Target sequence: MNPASILGFAQAAGRLASGDGAVERALRQGRAVLVLIAVDAGAVTVRRFQHLCSAAGVPWIHWGRKAVLGSWLGQRPRAVLAVCDPHFARLLREAVGEGETS

Starting binder sequence: SIKKRAIRGLLRILNAYMKEFHQLVKESEPGDTEIDSKIKEVSLKGINTYDKIIAIDPSLLPPKTLQRVKDMKELLTVYYNN

Structure prediction before any mutation:
């Protein structure tokens, strides 16, 4: 399943936080399972959310472009997303991680 | 045709199961075994509906629609098995 479908289904199920404020809230509330940081996110944003994720013990991946991620969700460009469900997080890791196998 | 009408009806049924699935996931909380059981039940119903559509003739679906129902089946399978 491709990432656009995974993110769309997560959004429809109320299991996706999009944008800086919503992702930070999801992390603080312990709802975030995986954070996606766009590859073209600004350096300040990347550093901030890497720190927030590390403090919360939540993994993150650096993938996708802000404009594309936003368009898939019917939103403006989004630098950060949080997946708030372990099933959707596993699906997203598999879809993205197939190109980043260690 | 008769096959196209049957597929259209099954697509409506699959979409209804998907709406129910999304609502149940939205309502679910950790440890809620009753909602988890309902999610598995609707997931199986959706998978069975997908199988019926494919058994008729998948070539009668537009390519975008076929890909969408395949993605739905994959998602439902994850929830049914977990």
């Amino acid at each position: 399943m491709n990432p656009a479908s995974i993110l769309g289904f997560a959004q429809a199920a109320g299991r996706l936080a999009s944008g800086d404020g919503a992702v930070e809230r999801a992390l603080r509330q312990g709802r975030a399972v995986l954070v996606l940081i766009a590859v073209d996110a600004g350096a300040v944003t990347v550093r901030r959310f890497q720190h927030l994720c590390s403090a919360a013990g939540v993994p993150w991946i650096h993938w996708g472009r802000k404009a594309v991620l936003g368009s898939w969700l019917g939103q403006r460009p989004r630098a950060v997303l949080a997946v708030c469900d372990p099933h959707f997080a596993r699906l997203l890791r598999e879809a993205v991680g197939e190109g980043e196998t260690s | 045709s008769i096959k196209k009408r049957a597929i259209r009806g099954l697509l409506r049924i699959l979409n209804a199961y998907m709406k129910e699935f999304h609502q149940l996931v939205k309502e679910s909380e950790p440890g809620d075994t009753e909602i988890d059981s309902k999610i598995k039940e609707v997931s199986l119903k959706g998978i069975n509906t997908y199988d019926k559509i494919i058994a008729i003739d998948p070539s009668l679906l537009p390519p975008k629609t076929l890909q969408r129902v395949k993605d739905m089946k994959e998602l439902l399978t994850v929830y049914y098995n977990n």

The target is an eL8/eL30/eS12/Gadd45 domain-containing ribosomal protein from unclassified Bacillota, possibly just one domain of it. The site comprises its helical residues S5, F9, A12, A13, H87, F88, R90 and L91, and its loop residues M1, G14, R15 and D85. The 82-residue minibinder presents helix 1 and the following loop to F9, A12, A13 and R15, while helix 3 and the tail run from M1 across F9 to H87 and L91.

Every structure and outcome described here is computed, and none is measured. Each variant edits the best binder so far, called the template, and is compared with it.

## Variant 1: positions 22 and 25

Changing H to M at position 22 and V to K at position 25, both in helix 1, is expected to enhance affinity greatly. H22 lay against the target's F9 and A12; the flexible, nonpolar M22 keeps both and also reaches A13, plausibly a better match for this hydrophobic patch. K25 retains valine's contact with target A13 and its backbone hydrogen bond to R15. It adds a salt bridge to target D85, though its charge sits close to the positive R15. The edits share the credit, and this variant becomes the template.

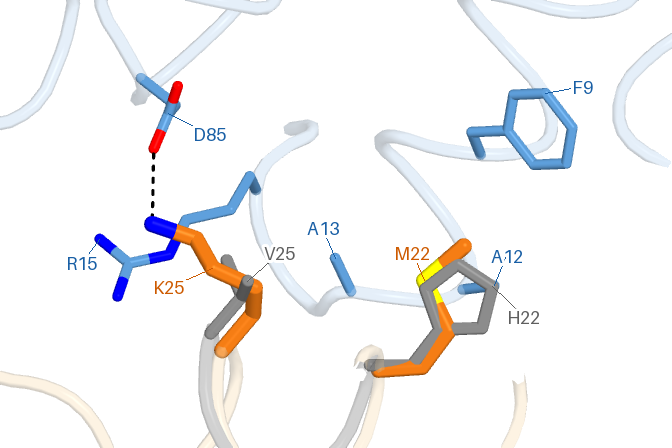
H to M at position 22 and V to K at position 25, with old side chains in gray, new ones in orange and the target's F9, A12, A13, R15 and D85 in blue. Only one of the repeated predictions is pictured each time, with dashes for its possible hydrogen bonds; the text counts only contacts that most of the models share.

## Variant 2: positions 22, 25 and 28

With M to L at position 22, K to V at position 25 and S to K at position 28, predicted affinity rises. L22 covers the target's F9 and A13 but leaves A12. Restoring valine removes both the salt bridge to target D85 and the like-charge pairing with R15, so the bridge appears dispensable. In the loop, K28 keeps the backbone hydrogen bond to R15 without serine's additional one. Elsewhere, the binder's Y79 gains target F88, while D71 loses F9. No single cause stands out, and all three edits are carried into the new template.

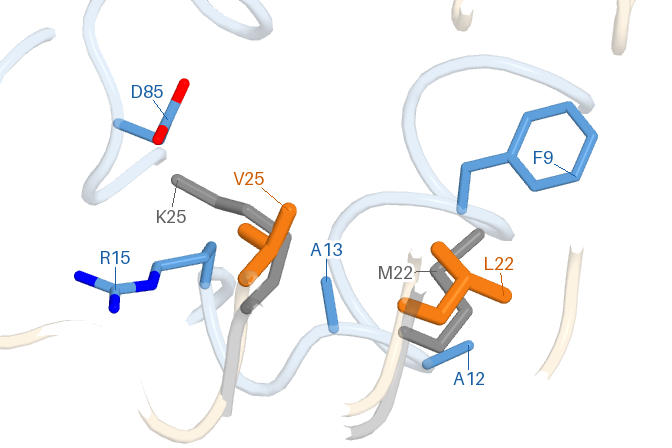
M to L at position 22 and K to V at position 25, beside target F9, A12, A13, R15 and D85.

## Variant 3: positions 26 and 79

The variant with K to Y at position 26 and Y to N at position 79 is expected to be a much weaker binder. In helix 1, Y26 adds target G14 to lysine's contact with A13. In helix 3, Y79 had hydrogen-bonded to target D85 and rested against H87 and F88, whereas the short N79 only grazes H87. The binder's Y80 picks up H87, but L22, M72 and V78 lose target A13, F9 and L91, respectively. Removing the ring at 79 may loosen the wider interface. The template is unchanged.

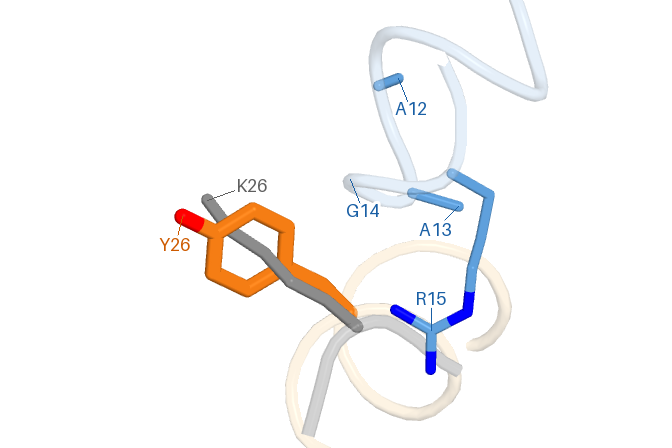
K to Y at position 26, with target A12, A13, G14 and R15.

## Variant 4: positions 78 and 79

After V to Y at position 78 and Y to T at position 79, predicted affinity falls sharply. Y78 keeps target H87 and trades L91 for contact and a hydrogen bond with R90. T79 gives up D85 and F88 and scarcely reaches H87, which the binder's N82 also leaves. A tyrosine one position earlier points along a different side of the helix and apparently cannot stand in for Y79. Neither edit is kept.

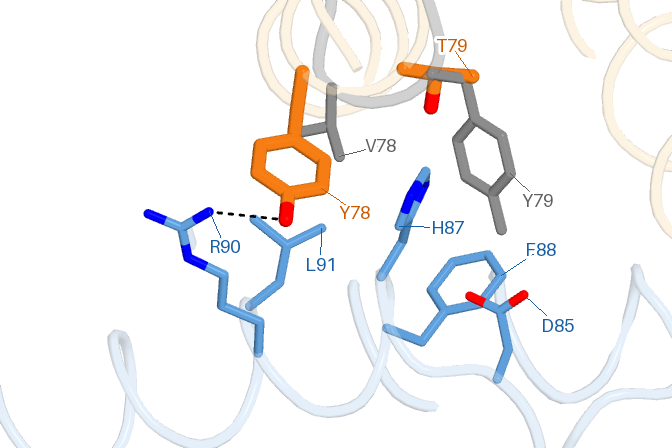
V to Y at position 78 and Y to T at position 79, near target D85, H87, F88, R90 and L91.

## Variant 5: positions 28, 75 and 82

Combining K to L at position 28, L to H at position 75 and N to R at position 82 is expected to hurt considerably. L28 preserves the backbone bond to target R15, and R82 still meets H87. In helix 3, H75 keeps leucine's partners, F9 and F88, and adds M1, while the binder's E74 loses its hydrogen bond to M1. Placing a polar ring between two phenylalanines is a plausible cost, even with the contacts retained. The template stands.

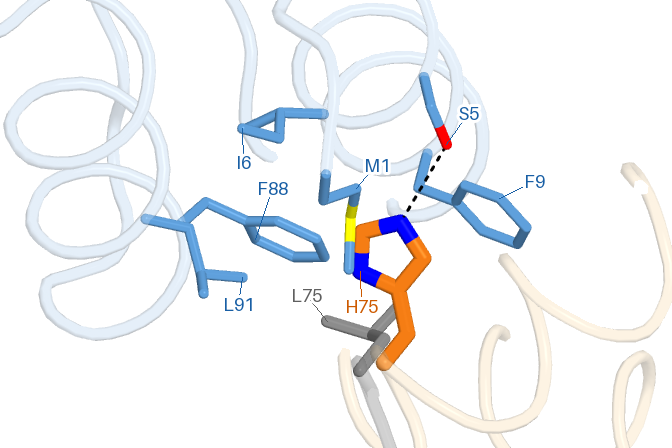
L to H at position 75, among target M1, F9, F88 and L91.

## Variant 6: positions 78 and 82

Predicted affinity decreases with V to T at position 78 and N to Q at position 82. Both new residues still touch target H87, but T78 loses L91, and the binder's L22 loses target A13. Threonine has valine's shape with a hydroxyl in place of a methyl, which probably suits the nonpolar L91 less well. The edits are set aside.

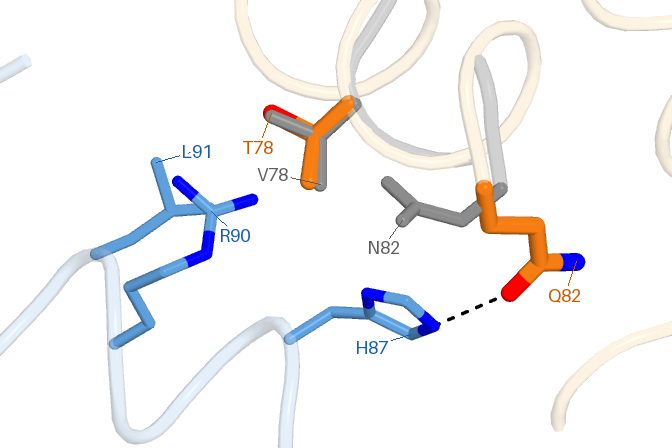
V to T at position 78 and N to Q at position 82, with target H87, R90 and L91.

## Variant 7: positions 25, 71 and 75

Together, V to A at position 25, D to E at position 71 and L to E at position 75 are expected to reduce affinity severely. The binder cannot be placed reliably, so its new contacts are unknown. In the template, V25 meets target A13, D71 touches M1 and hydrogen-bonds to S5, and L75 lies against F9 and F88. Burying a carboxylate at that aromatic pair would be costly, although the other edits may contribute. The template is retained.

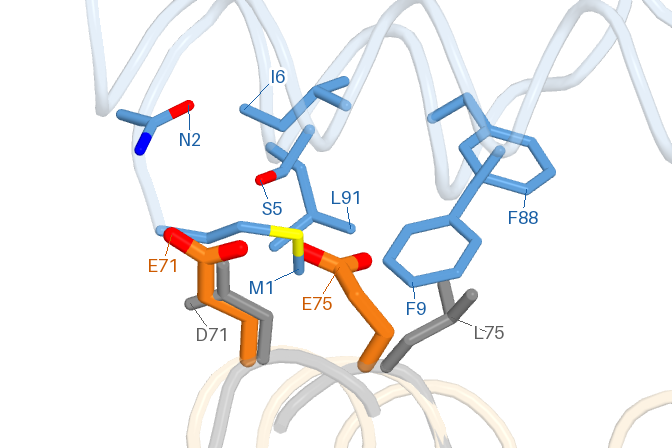
L to E at position 75 and D to E at position 71, laid onto the template's pose near target M1, S5, F9 and F88.

## Variant 8: positions 26 and 79

K to R at position 26 and Y to H at position 79 yield what is expected to be a weaker binder. R26 keeps target A13 and gains hydrogen bonds to the backbone of A12 and, through its own backbone, of A13. H79 preserves the contacts with target H87 and F88 but loses the bond to D85. The decline is milder than in variants 3 and 4, perhaps because a ring remains, though the accompanying edits differ. Neither edit is adopted.

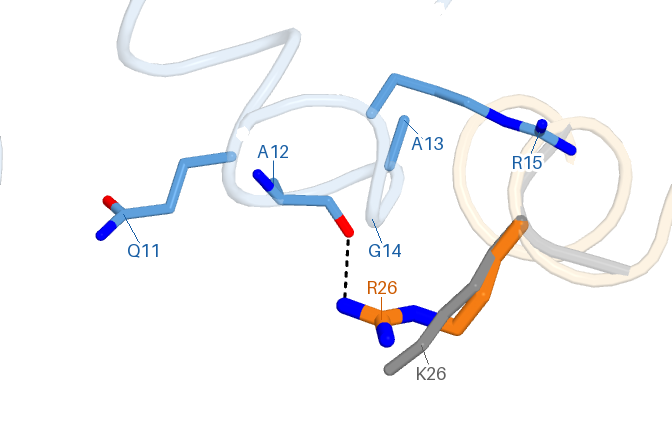
K to R at position 26, beside target A12, A13, G14 and R15.

## Variant 9: positions 22 and 64

With L to H at position 22 and K to A at position 64, predicted affinity decreases steeply. The restored histidine touches target F9 and A12 instead of F9 and A13, and the binder's D71 regains F9. Position 64, in helix 3, has no persistent target contact as either residue. This points toward position 22 and agrees with variant 1 in favoring a nonpolar side chain, although an indirect effect of A64 remains possible. The template keeps L22 and K64.

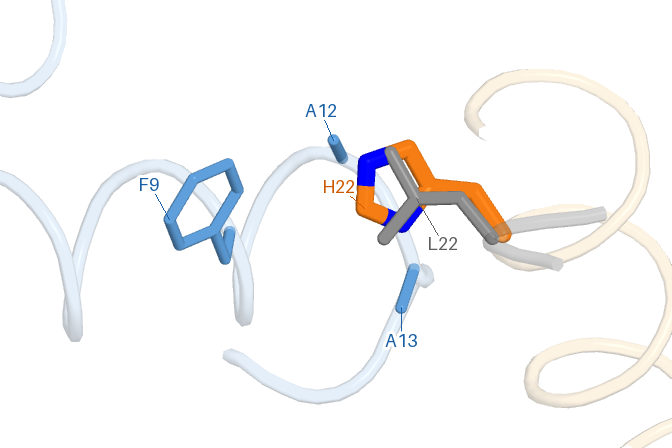
L to H at position 22, with target F9, A12 and A13.

## Variant 10: positions 25, 74 and 79

The edits V to L at position 25, E to V at position 74 and Y to S at position 79 are expected to hurt substantially. L25 adds target F88 to valine's contacts, and the binder's K26 gains a backbone bond with target A13. Helix 3, however, loses much of its hold. V74 cannot make glutamate's hydrogen bond to the M1 backbone and only brushes M1 and L91, S79 retains just a faint contact with H87, and M72 leaves F9. These losses likely outweigh the gains, and the variant is dropped.

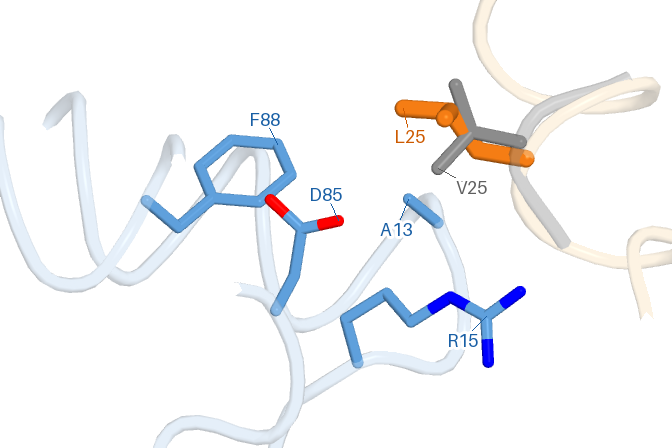
V to L at position 25, near target A13, R15, D85 and F88.

## Variant 11: positions 26 and 75

For K to N at position 26 with L to S at position 75, predicted affinity falls a long way. No dependable arrangement of the complex emerges. Asparagine shortens the side chain that lay along target A13, and serine offers little of the nonpolar surface that leucine presented to F9 and F88. The latter may leave a gap at the center of the interface. The template remains as it was.

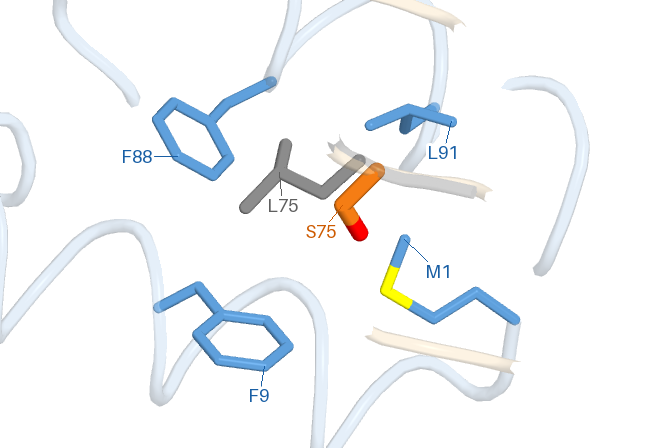
L to S at position 75, laid onto the template's pose with target M1, F9, F88 and L91.

## Variant 12: positions 26 and 79

Introducing K to L at position 26 and Y to R at position 79 is expected to reduce affinity markedly. The binder's placement is uncertain, so contacts cannot explain the result. Arginine could in principle pair with target D85, but it lacks the aromatic ring that tyrosine set against H87 and F88. How leucine fares beside target A13 cannot be judged separately. Both edits are discarded.

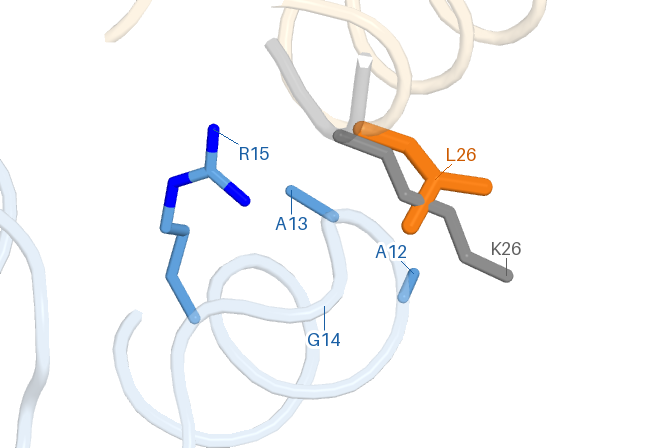
K to L at position 26, with target A12, A13, G14 and R15.

## Variant 13: positions 71, 75 and 79

With D to L at position 71, L to Q at position 75 and Y to H at position 79, the design is expected to be a far weaker binder. The modelled complex is too uncertain to assign contacts. L71 has no side-chain group to hydrogen-bond with target S5, and Q75 would bring a polar amide to F9 and F88. H79 still allowed a defined interface in variant 8, which casts more suspicion on the other two edits. None is carried forward.

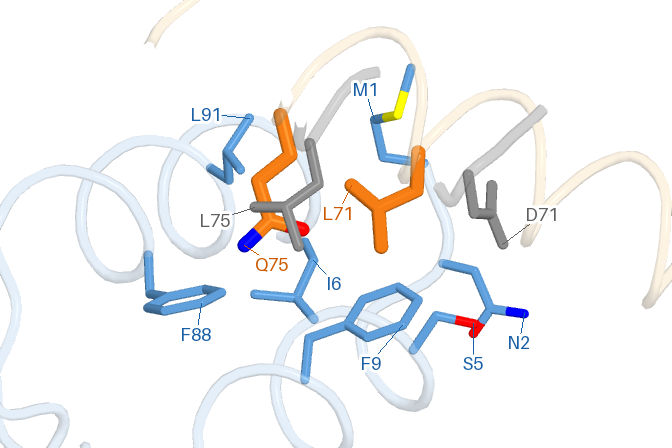
L to Q at position 75 and D to L at position 71, near target M1, S5, F9 and F88.

## Variant 14: positions 25 and 26

Pairing V to L at position 25 with K to F at position 26 makes predicted affinity fall sharply. L25 again reaches target F88, and F26 keeps A13 while adding G14 and a backbone hydrogen bond with A13. Meanwhile the binder's L22 loses target A13, and M72 loses F9. The extra bulk may shift the binder off these nonpolar contacts, a reminder that new contacts at the edited positions can come with losses elsewhere. The template is unchanged.

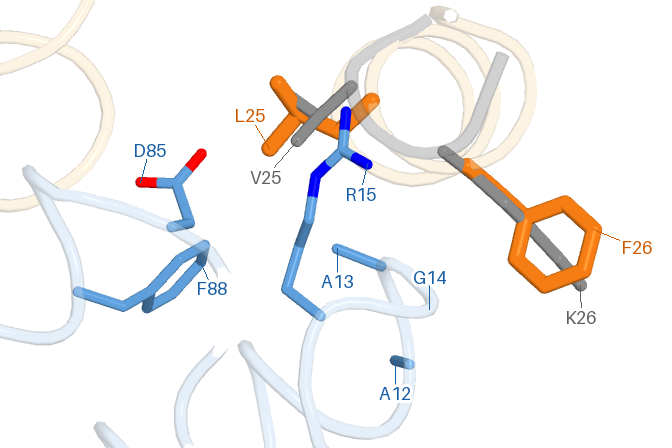
V to L at position 25 and K to F at position 26, beside target A13, G14, R15 and F88.

## Variant 15: positions 26 and 71

K to F at position 26, joined by D to L at position 71, is expected to reduce affinity greatly. F26 touches target A13 and G14. L71 lies against target S5, I6 and F9, giving up aspartate's contact with M1 and its hydrogen bond to S5. The binder's E74 also loses its bond to M1, L22 leaves A13, and V78 leaves L91. Added hydrophobic surface seems a poor exchange for the polar bonds at the target's N-terminus. Neither edit is kept.

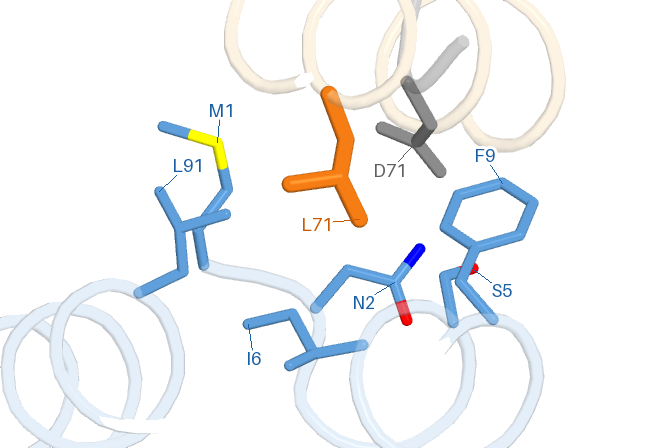
D to L at position 71, with target M1, S5, I6 and F9.

## Variant 16: positions 26 and 82

Predicted affinity decreases strongly with K to P at position 26 and N to D at position 82. P26 still touches target A13, and D82 adds a hydrogen bond to its contact with H87, so the contacts do not account for the decline. Proline lacks a backbone NH and may distort the end of helix 1, beside the residues that bond to target R15. The template stands.

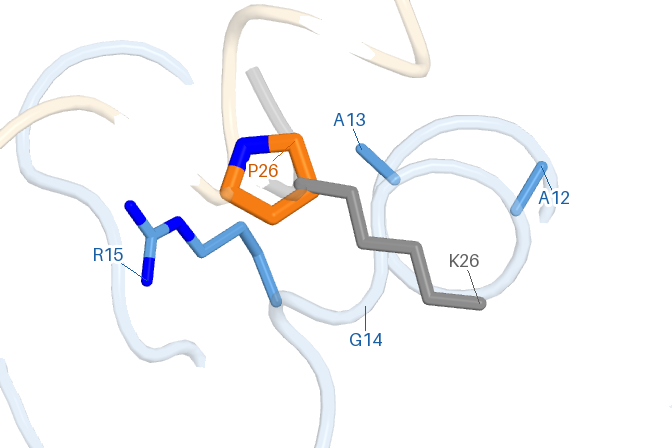
K to P at position 26, near target A12, A13, G14 and R15.

## Variant 17: positions 71, 74 and 75

The combination of D to E at position 71, E to D at position 74 and L to Q at position 75 is expected to hurt badly. The binder finds no well-defined position on the target. Swapping the acids preserves charge but alters their reach toward target S5 and M1. As in variant 13, glutamine replaces the leucine facing F9 and F88, a plausible shared cause. The edits are not retained.

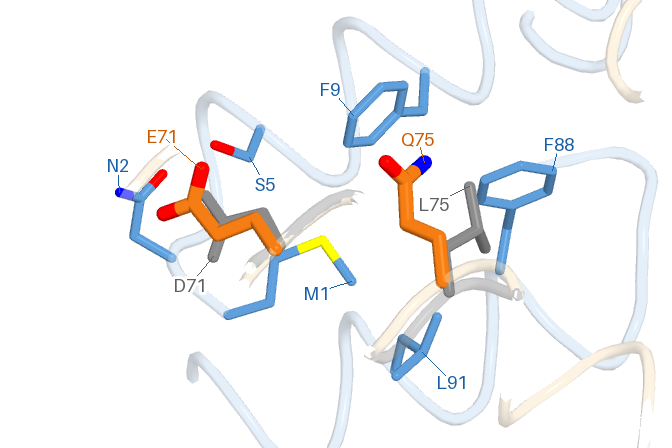
L to Q at position 75 and D to E at position 71, laid onto the template's pose beside target M1, S5, F9 and F88.

## Variant 18: positions 74 and 82

With E to D at position 74 and N to Y at position 82, predicted affinity falls. One methylene shorter, D74 loses the hydrogen bond to target M1 and hardly contacts it, while Y82 keeps H87. The binder's D71 gains a bond to target N2 and L75 gains M1, but L22 loses A13 and Y79 loses F88. Glutamate's length appears useful, although the tyrosine may share the cost. The template is retained.

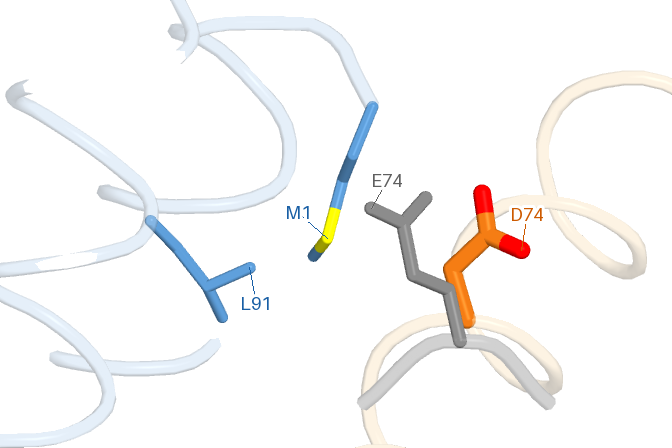
E to D at position 74, with target M1 and L91.

## Variant 19: positions 74, 75 and 78

Making E to L at position 74, L to W at position 75 and V to L at position 78 is expected to give a much weaker binder. No trustworthy complex is obtained. Leucine cannot supply glutamate's hydrogen bond to target M1, and the larger W75 and L78 may crowd the surface formed by F9, F88, H87 and L91. Hydrophobicity alone seems insufficient here, and the template stays.

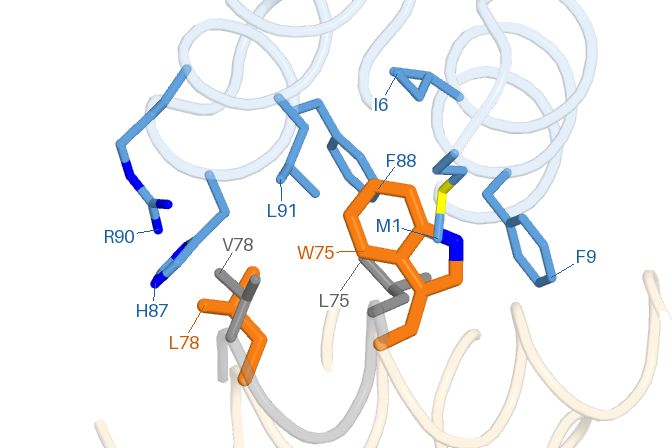
L to W at position 75 and V to L at position 78, among target F9, H87, F88 and L91.

## The final design and what the target favors

The best design is variant 2: SIKKRAIRGLLRILNAYMKEFLQLVKEKEPGDTEIDSKIKEVSLKGINTYDKIIAIDPSLLPPKTLQRVKDMKELLTVYYNN

It differs from the start only by H to L at position 22 and S to K at position 28. Its interface is modelled with confidence, and it is expected to be a much stronger binder than the starting design.

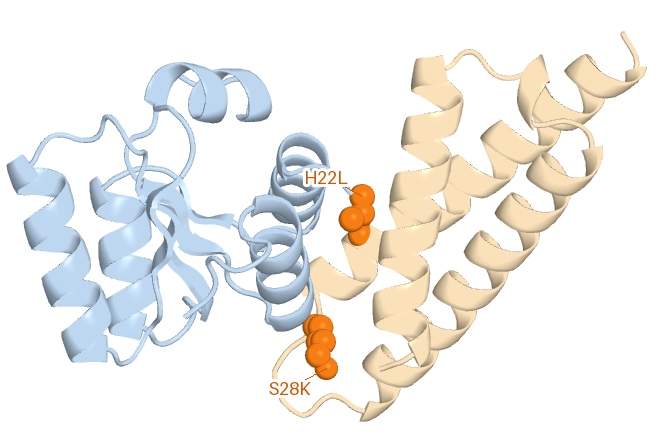
The final complex, with the target in pale blue, the binder in pale orange and the side chains that differ from the start as orange spheres.

Because every variant combines edits, preferences at single positions are inferences. The predictions favor a nonpolar core around the target's F9, built from the binder's M18, L22, M72 and L75. Position 22 does best with leucine or methionine reaching target A13. Position 75 favors leucine against target F9 and F88, and every variant with a polar, charged or bulkier residue there has much lower predicted affinity.

Around this core, the predictions favor tyrosine at 79, whose ring meets target H87 and F88 while its hydroxyl bonds to D85, and a compact valine at 78 against H87 and L91. The binder's D71 and E74 appear to have suitable lengths for hydrogen bonds to target S5 and the M1 backbone. Near target A13, valine at 25 and lysine at 26 are favored. The bonds from positions 25 and 28 to target R15 use the backbone and survive several side-chain changes, while N82 meets H87 and no tested replacement comes with a predicted gain.

The predictions argue against polar groups in the core, small side chains at 79, aromatics or proline at 26, and added bulk that wins a local contact while displacing established ones.